Scientist: The target is a haloacid dehalogenase from Cuniculiplasma: MSNKSAKVIIWDFDGTIYHSEESYREYAKCIGSLMKDNESFADKSMQVINDKKNEIGDDGWAIIANLASGYVTKEEMDMCFARTREKMNDGKIPVNLQSTAVRILNIRDVKHILLTNTPEKYAIPLLENFGIKNLFYRIVCSAKKPDSFKNIVNDLLRDEDTLPEDVLSIGDNYRNDILPSMEMGFKTVFIQNYQRSSIADLTVRKLDEAIPYIENFVKG

The starting minibinder is: MSKLEELRALLAELREQMERMKQGDPTDEDVEAIVATYARALKVKLALLKEVRRNGSDPASAAALEEAKAVLKEADAFVIKVQVRKFRQ

Folding the sequences together gives this model.
Amino acid sequence: MSNKSAKVIIWDFDGTIYHSEESYREYAKCIGSLMKDNESFADKSMQVINDKKNEIGDDGWAIIANLASGYVTKEEMDMCFARTREKMNDGKIPVNLQSTAVRILNIRDVKHILLTNTPEKYAIPLLENFGIKNLFYRIVCSAKKPDSFKNIVNDLLRDEDTLPEDVLSIGDNYRNDILPSMEMGFKTVFIQNYQRSSIADLTVRKLDEAIPYIENFVKG
Amino acid sequence: MSKLEELRALLAELREQMERMKQGDPTDEDVEAIVATYARALKVKLALLKEVRRNGSDPASAAALEEAKAVLKEADAFVIKVQVRKFRQ
């Protein structure tokens, strides 16, 4: 059974393995400074991020980008993203590793794959600082989810005898992580930080709530 | 009604809702309605996709699933734009 069908867990990174409300505030402050309104835009953005009923975006980064659209250019948003990520890597902004993610990553009976839209130059240093980089069988950065999700995963699993029911996808971004996984027939754990119309095999508010389901997936 | 026929009807409803909402200022009720239609369409799409995996695909089902992917993506983006606009007001 195991040599015929290896079990795989596909992980999102931002908002799933770690949390950083401070990163959202810093990103929004940078964007706000380009609007000549540093505090109003950041405060309003954080209010939307903390309002669990919004339909404005699937994660904090997307919410801020959508609220900023039309007021700043894509290049300006990219600059603020880079500045914020550099501060996260330099330890100037707290990033809070989820102990439950580490607990699940230490389950060695499955292959853990990180699949993130975050560029390698920002993602790898955080993984090294967390001390968890070596727990991943594969790390794919700049994945361009959701559009490239299927092609990347098919390529990663091409030589594996892994059936769709032996793949579990864990993420907090419905459009990027959960929907394409459901379309591929994978099992899904959706960490619902924001209200969205969604369908997943398990929807939780905190990763801790998914432990029994994940352990059953590994065992069965 | 078959999953295929139901999906086609829901996608047509989504298109009509978006067209009407573009003609004026959408109300909170308009947003609630399109979100509900979206959720139903997604559920039927996933059910049809499961049937296709089990029983094999046919051209009509393949076309409907491809259309659903495009329409649901468009509806997602539309709702986001509407909600951002309301936030700015």

All structures and binding effects discussed here are predicted, not measured.

Does the binder edit F87R help or hurt?

Colleague: It hurts predicted binding badly. Phe87, on binder helix 3, rests against the target's Lys44, Val48 and Leu67. With arginine there, the binder has no reliable placement, probably because this largely nonpolar surface suits a ring better than a charge. The starting design remains our template, the best so far and the basis for each variant.

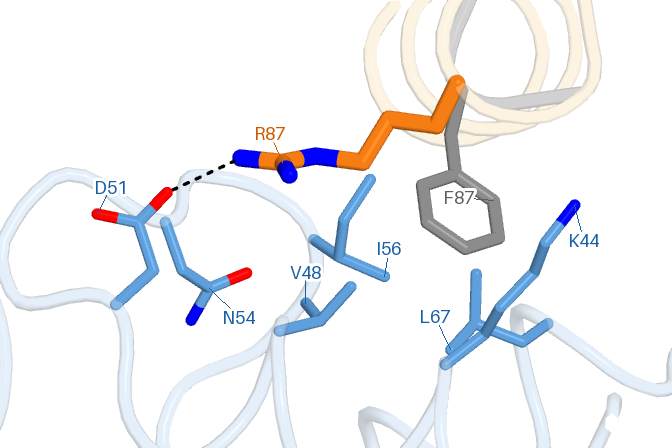
F87R, with the old side chain gray, the new one orange, and target residues including Lys44, Val48 and Leu67 blue. Here and below, any dashes link polar atoms that lie close in one sampled model; the text goes by what most predictions agree on, which may be fewer bonds.

Scientist: Do L42G, L46K and L49Y together give the target a stronger partner than the template?

Colleague: No, a much weaker one is predicted. On binder helix 2, Leu42 meets target Tyr174 and Ile199, Leu46 meets Met182 and Ile199, and Leu49 meets Glu183. The variant's position is uncertain. Lost hydrophobic packing is a plausible cause, though no single edit can be blamed.

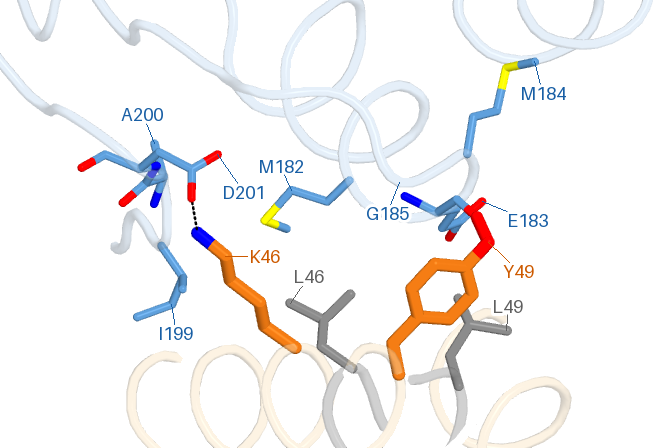
L46K and L49Y near target Met182, Glu183 and Ile199.

Scientist: Say whether Q83R raises binding.

Colleague: It does, in the prediction. Gln83 on binder helix 3 only grazes the target's loop residues Glu55 and Ile56. The longer, positive arginine lies against Glu55 and forms a salt bridge with it, which likely explains the gain. Binder Val84 also picks up target Leu67. Q83R joins the template.

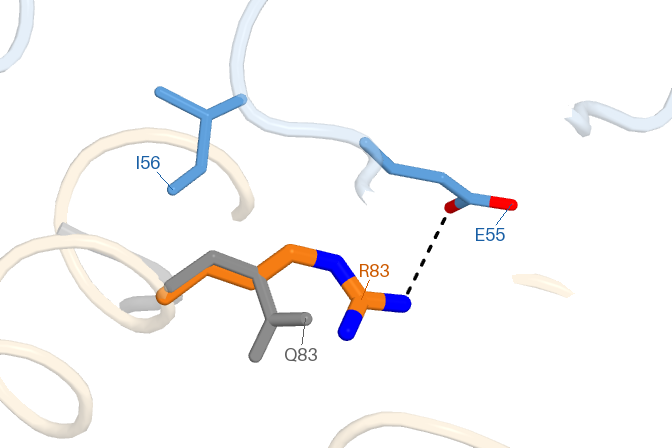
Q83R beside target Glu55 and Ile56.

Scientist: Summarise the binding consequence of combining L42H, L49A and D76L.

Colleague: Sharply reduced predicted binding. The edits replace the helix 2 leucines touching target Tyr174 and Glu183, and the helix 3 aspartate paired with target Arg175. No dependable bound arrangement emerges, and the effects cannot be separated.

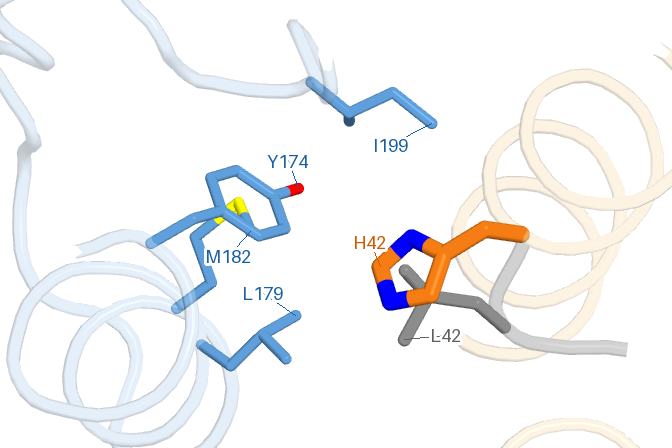
L42H among target Tyr174, Leu179, Met182 and Ile199.

Scientist: Does R88T help or hurt?

Colleague: Neither, as modelled. Arg88, at the end of binder helix 3, hydrogen-bonds to the target backbone at Leu67 and Ser69, and both bonds to and leans on Tyr71. Threonine only brushes Leu67 and Tyr71, while binder Phe87 trades target Leu67 for Asn54 and Ile56. The arginine's bonds seem to add little overall, or that shift compensates. The template keeps Arg88.

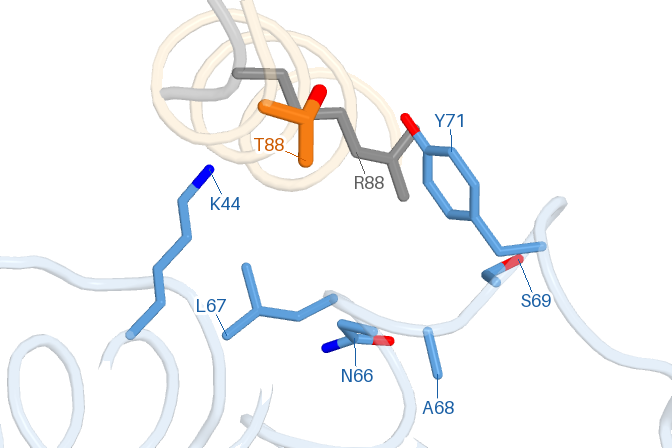
R88T near target Leu67, Ser69 and Tyr71.

Scientist: Does K45P give the target a stronger partner?

Colleague: No, a far weaker one is expected. Lys45 on binder helix 2 forms a salt bridge with target Glu183, whereas proline makes no lasting contact. Binder Arg88 also loses its hydrogen bond to target Tyr71. Proline lacks the backbone hydrogen that a helix relies on, so distortion may matter more than the missing charge.

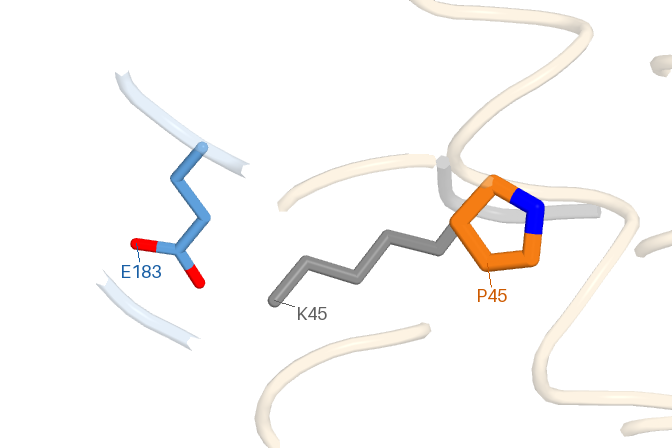
K45P opposite target Glu183.

Scientist: Say whether R53N, I80Q and R88S together raise binding.

Colleague: They don't; they lower predicted binding steeply. In the template, Arg53 on helix 2 bonds to the backbone of target Glu183, Ile80 on helix 3 sits against target Ile56 and Asn66, and Arg88 reaches target Leu67, Ser69 and Tyr71. The variant cannot be placed with confidence. Since R88T is tolerated, the edits at 53 and 80 are the likelier causes.

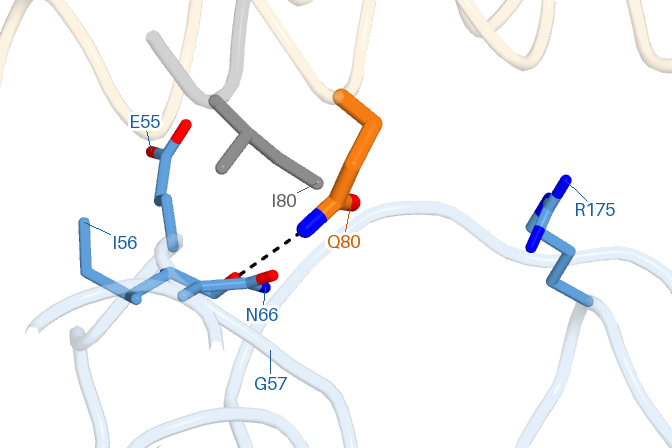
I80Q near target Ile56 and Asn66.

Scientist: What is the binding consequence of L42S?

Colleague: Greatly reduced computed binding. Binder Leu42 nestles against target Tyr174, but serine only skims Ile199, and binder Val84 loses target Leu67. This edit isolates position 42 and suggests that a small polar group cannot replace hydrophobic bulk beside the aromatic ring.

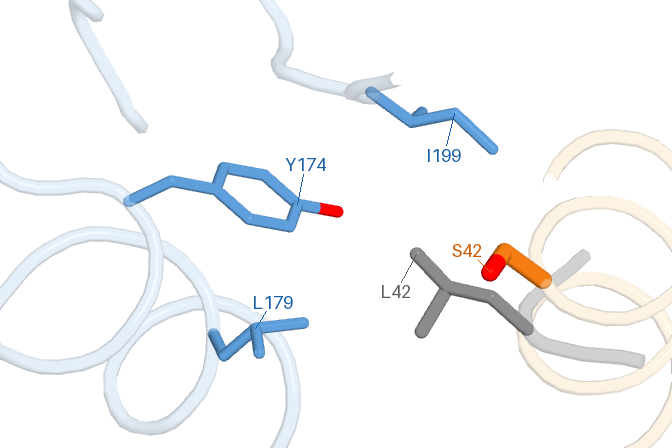
L42S with target Tyr174, Leu179 and Ile199.

Scientist: Does D76L alone help or hurt?

Colleague: It hurts a great deal in the prediction. Binder Asp76 forms a salt bridge with target Arg175. Leucine still touches that arginine but can neither balance its charge nor hydrogen-bond, so this spot appears to need a polar side chain.

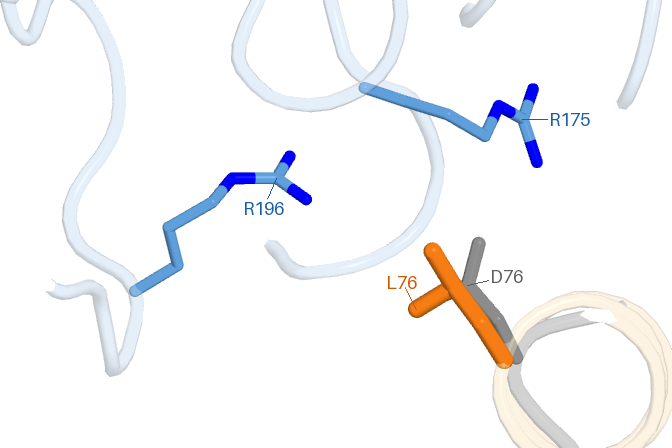
D76L beside target Arg175 and Arg196.

Scientist: Does V35L make a stronger partner than the template?

Colleague: No, a weaker one, as modelled. Val35 on binder helix 2 hardly reaches target Glu55, while leucine presses against it. Binder Val84 also shifts from target Leu67 to Ile56. Covering a carboxylate with a nonpolar group may cost it water without offering anything in return.

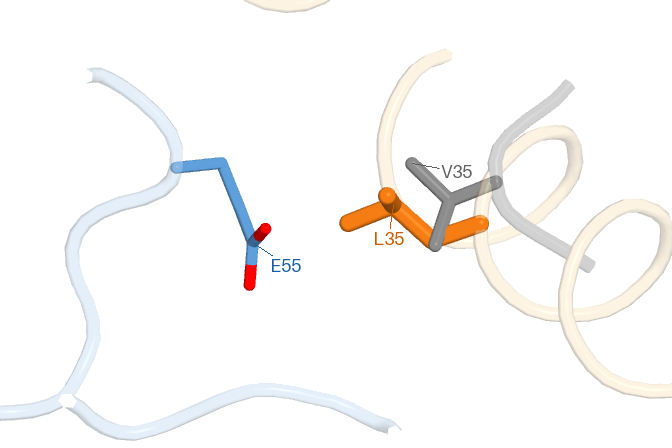
V35L next to target Glu55.

Scientist: Say whether V35R raises binding.

Colleague: It doesn't; predicted binding is flat. Arginine turns the valine's faint contact with target Glu55 into a salt bridge, and binder Val84 again moves from target Leu67 to Ile56. Charge seems to suit this spot better than leucine does, but the template's Arg83 already pairs with Glu55, perhaps leaving little to gain. Val35 stays.

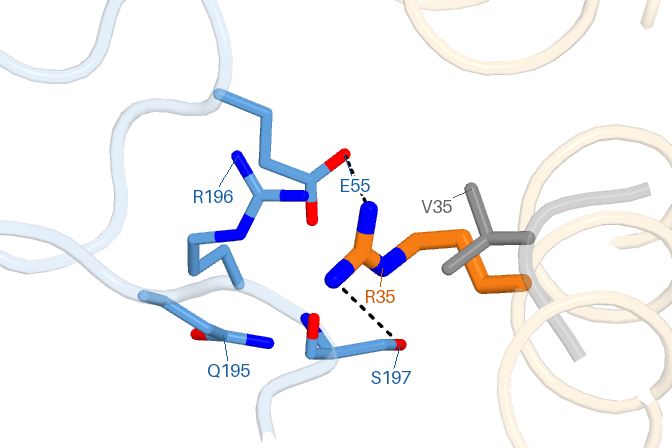
V35R with target Glu55, Gln195, Arg196 and Ser197.

Scientist: Summarise the consequence of I34L, D76A and F87R together.

Colleague: Much reduced predicted binding. Ile34 on binder helix 2 has no regular target contact, but Asp76 pairs with target Arg175 and Phe87 covers target Val48 and Leu67. The variant finds no convincing placement. F87R is damaging by itself in the starting design, and alanine at 76 may add to the loss.

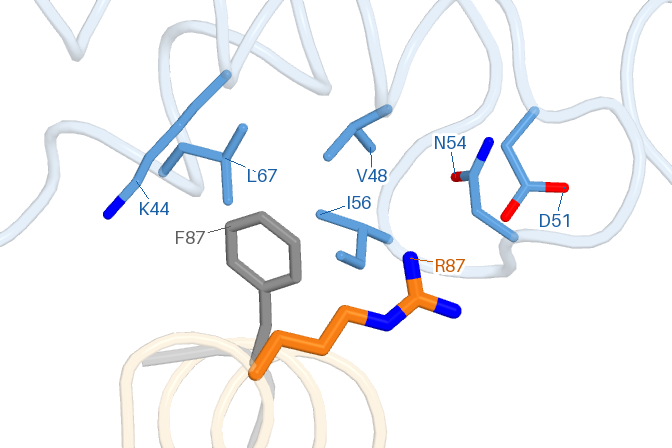
F87R near target Val48 and Leu67, with the variant superimposed on the template's pose.

Scientist: Does R88W help or hurt?

Colleague: It helps predicted binding. Tryptophan gives up the arginine's hydrogen bonds to target Ser69 and Tyr71, but still bonds to the Leu67 backbone and lies against Tyr71. It also reaches target Phe41 and Lys44. Since threonine merely matches arginine here, the gain probably comes from the broad ring's added packing. R88W is carried into the template.

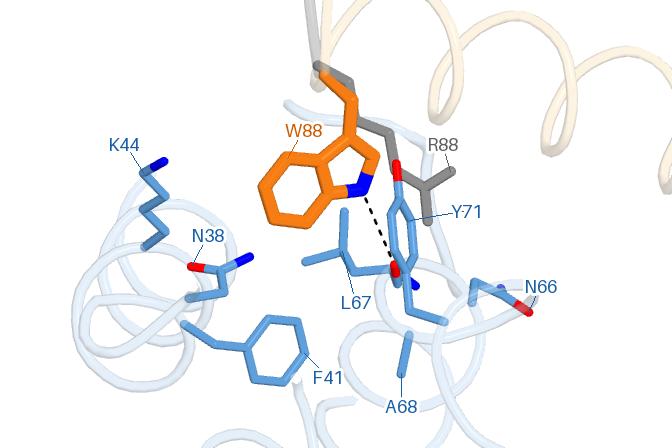
R88W among target Phe41, Lys44, Leu67 and Tyr71.

Scientist: Do A39L, R53H and V84I give the target a stronger partner?

Colleague: No, a weaker one is predicted. On binder helix 2, Leu39 spreads over target Ser197, Ser198 and Ile199, where alanine only grazes Ser197. However, His53 loses the arginine's hydrogen bonds to the backbone of target Met182 and Glu183. On helix 3, Ile84 keeps target Asn66 but loses Leu67, and binder Lys73 loses its salt bridge to target Asp147. These losses may outweigh the new packing, though each edit's share is unknown.

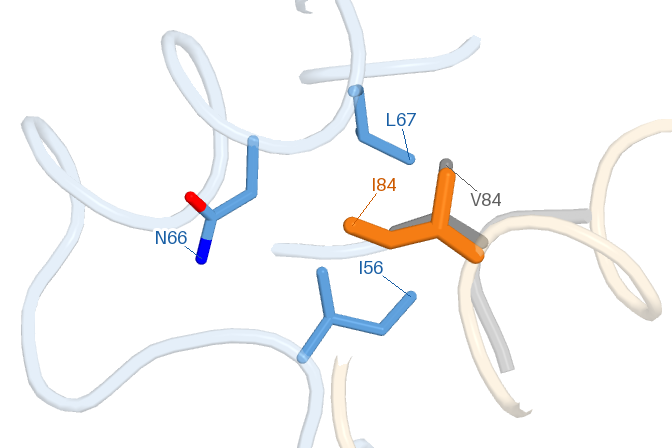
V84I with target Ile56, Asn66 and Leu67.

Scientist: Say whether L49F, R54Q and D76H together raise binding.

Colleague: They do, as computed. Binder His76 gives up the aspartate's salt bridges, which in this template reach target Arg175 and Arg196, but stays against Arg175 and hydrogen-bonds to target Asp58. Unlike leucine, it offers a polar alternative. On helix 2, Phe49 rests on target Glu183 as Leu49 does, and neither residue at 54 holds a contact.

Elsewhere, binder Tyr38 gains a hydrogen bond to target Arg175, and binder Leu42 and Leu46 reach target Leu179. The helices may be seated better, but the credit belongs to the set. All three edits enter the template.

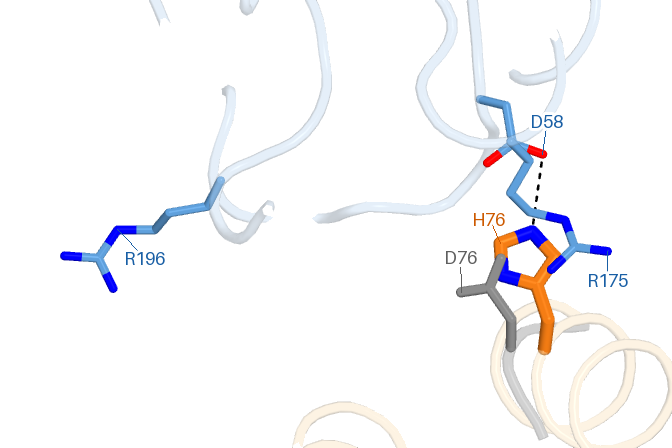
D76H with target Asp58, Arg175 and Arg196.

Scientist: Summarise the binding consequence of K45T.

Colleague: Essentially unaltered predicted binding. The salt bridge from binder Lys45 to target Glu183 disappears, along with some nearby packing, but binder Lys69 pairs with that glutamate instead. The bridge looks replaceable, which supports helix distortion as the trouble with proline. The template retains Lys45.

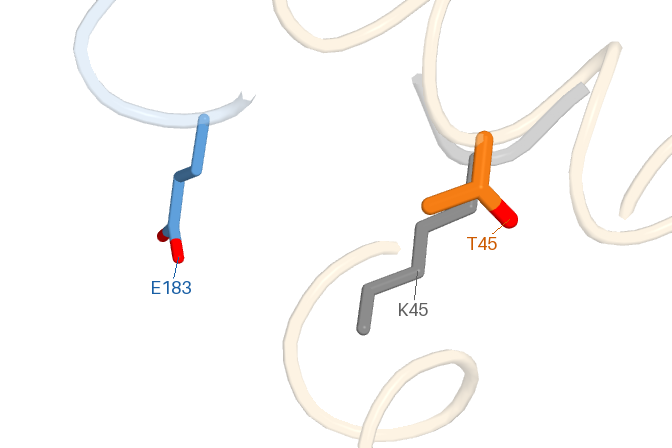
K45T opposite target Glu183.

Scientist: Does combining K43M, I80R and V84I help or hurt?

Colleague: It hurts severely in the prediction. The edited residues' own contacts don't explain why: Met43 on helix 2 still touches target Ile199, Arg80 still meets target Ile56 and Asn66, and Ile84 keeps Asn66 and adds Ile56. Elsewhere, binder Lys73 and His76 lose their bonds to target Asp147 and Asp58, respectively. A long, charged side chain at 80 might unsettle the fit, but no variant isolates it.

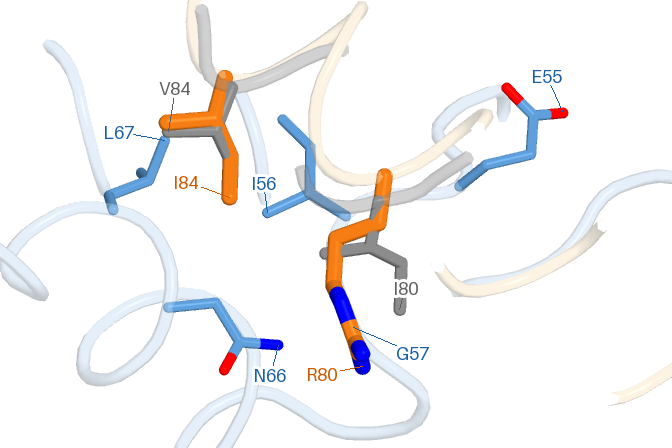
I80R and V84I near target Ile56, Asn66 and Leu67.

Scientist: Do R53I, H76Q and W88V make a stronger partner?

Colleague: No, a far weaker one is expected. Isoleucine cannot reproduce binder Arg53's hydrogen bonds to the target backbone, glutamine may not match His76 against target Asp58 and Arg175, and valine lacks Trp88's reach across target Phe41, Lys44 and Tyr71. The bound position is unresolved, so these explanations are tentative.

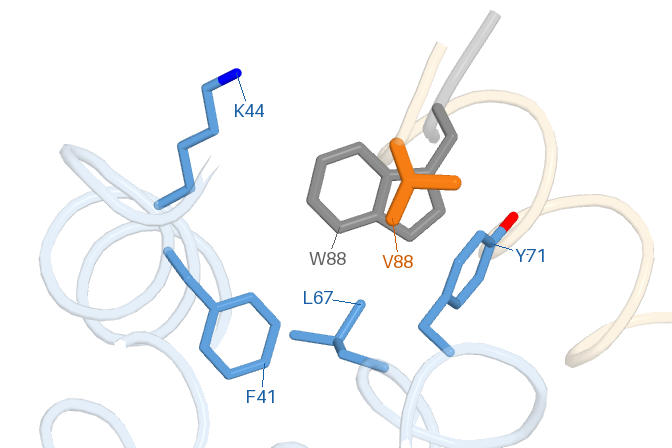
W88V among target Phe41, Lys44, Leu67 and Tyr71.

Scientist: Which design is best overall?

Colleague: The template carrying L49F, R54Q, D76H, Q83R and R88W. Its interface is modelled confidently, and it is predicted to bind far better than the start.

Its sequence is: MSKLEELRALLAELREQMERMKQGDPTDEDVEAIVATYARALKVKLALFKEVRQNGSDPASAAALEEAKAVLKEAHAFVIKVRVRKFWQ

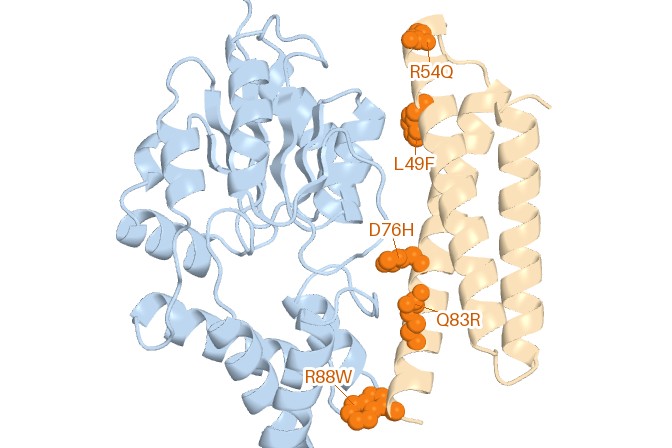
The final complex, with the target pale blue, the binder pale orange, and side chains that differ from the start as orange spheres.

Scientist: What does this target want from a binder?

Colleague: The predictions favor hydrophobic anchors on binder helices 2 and 3, supported by well-placed polar groups. Single edits point to Leu42 against target Tyr174, Phe87 against target Val48 and Leu67, and Trp88 against target Phe41, Lys44 and Tyr71. They also favor Arg83 beside target Glu55, although the final model shows packing there without the salt bridge. Position 76 appears to need polarity near target Asp58 and Arg175, with histidine in the best combination.

Less directly, the combined edits support keeping binder Leu46 and Ile80 hydrophobic, and Arg53 bonded to the target backbone at Met182 and Glu183. Binder Lys45 is more negotiable.

The predictions argue against proline at 45, a small polar residue at 42, arginine at 87, and leucine facing the target's charges from 35 or 76. An added contact is not enough in itself: the side chain should suit the surface it meets and leave the other anchors in place.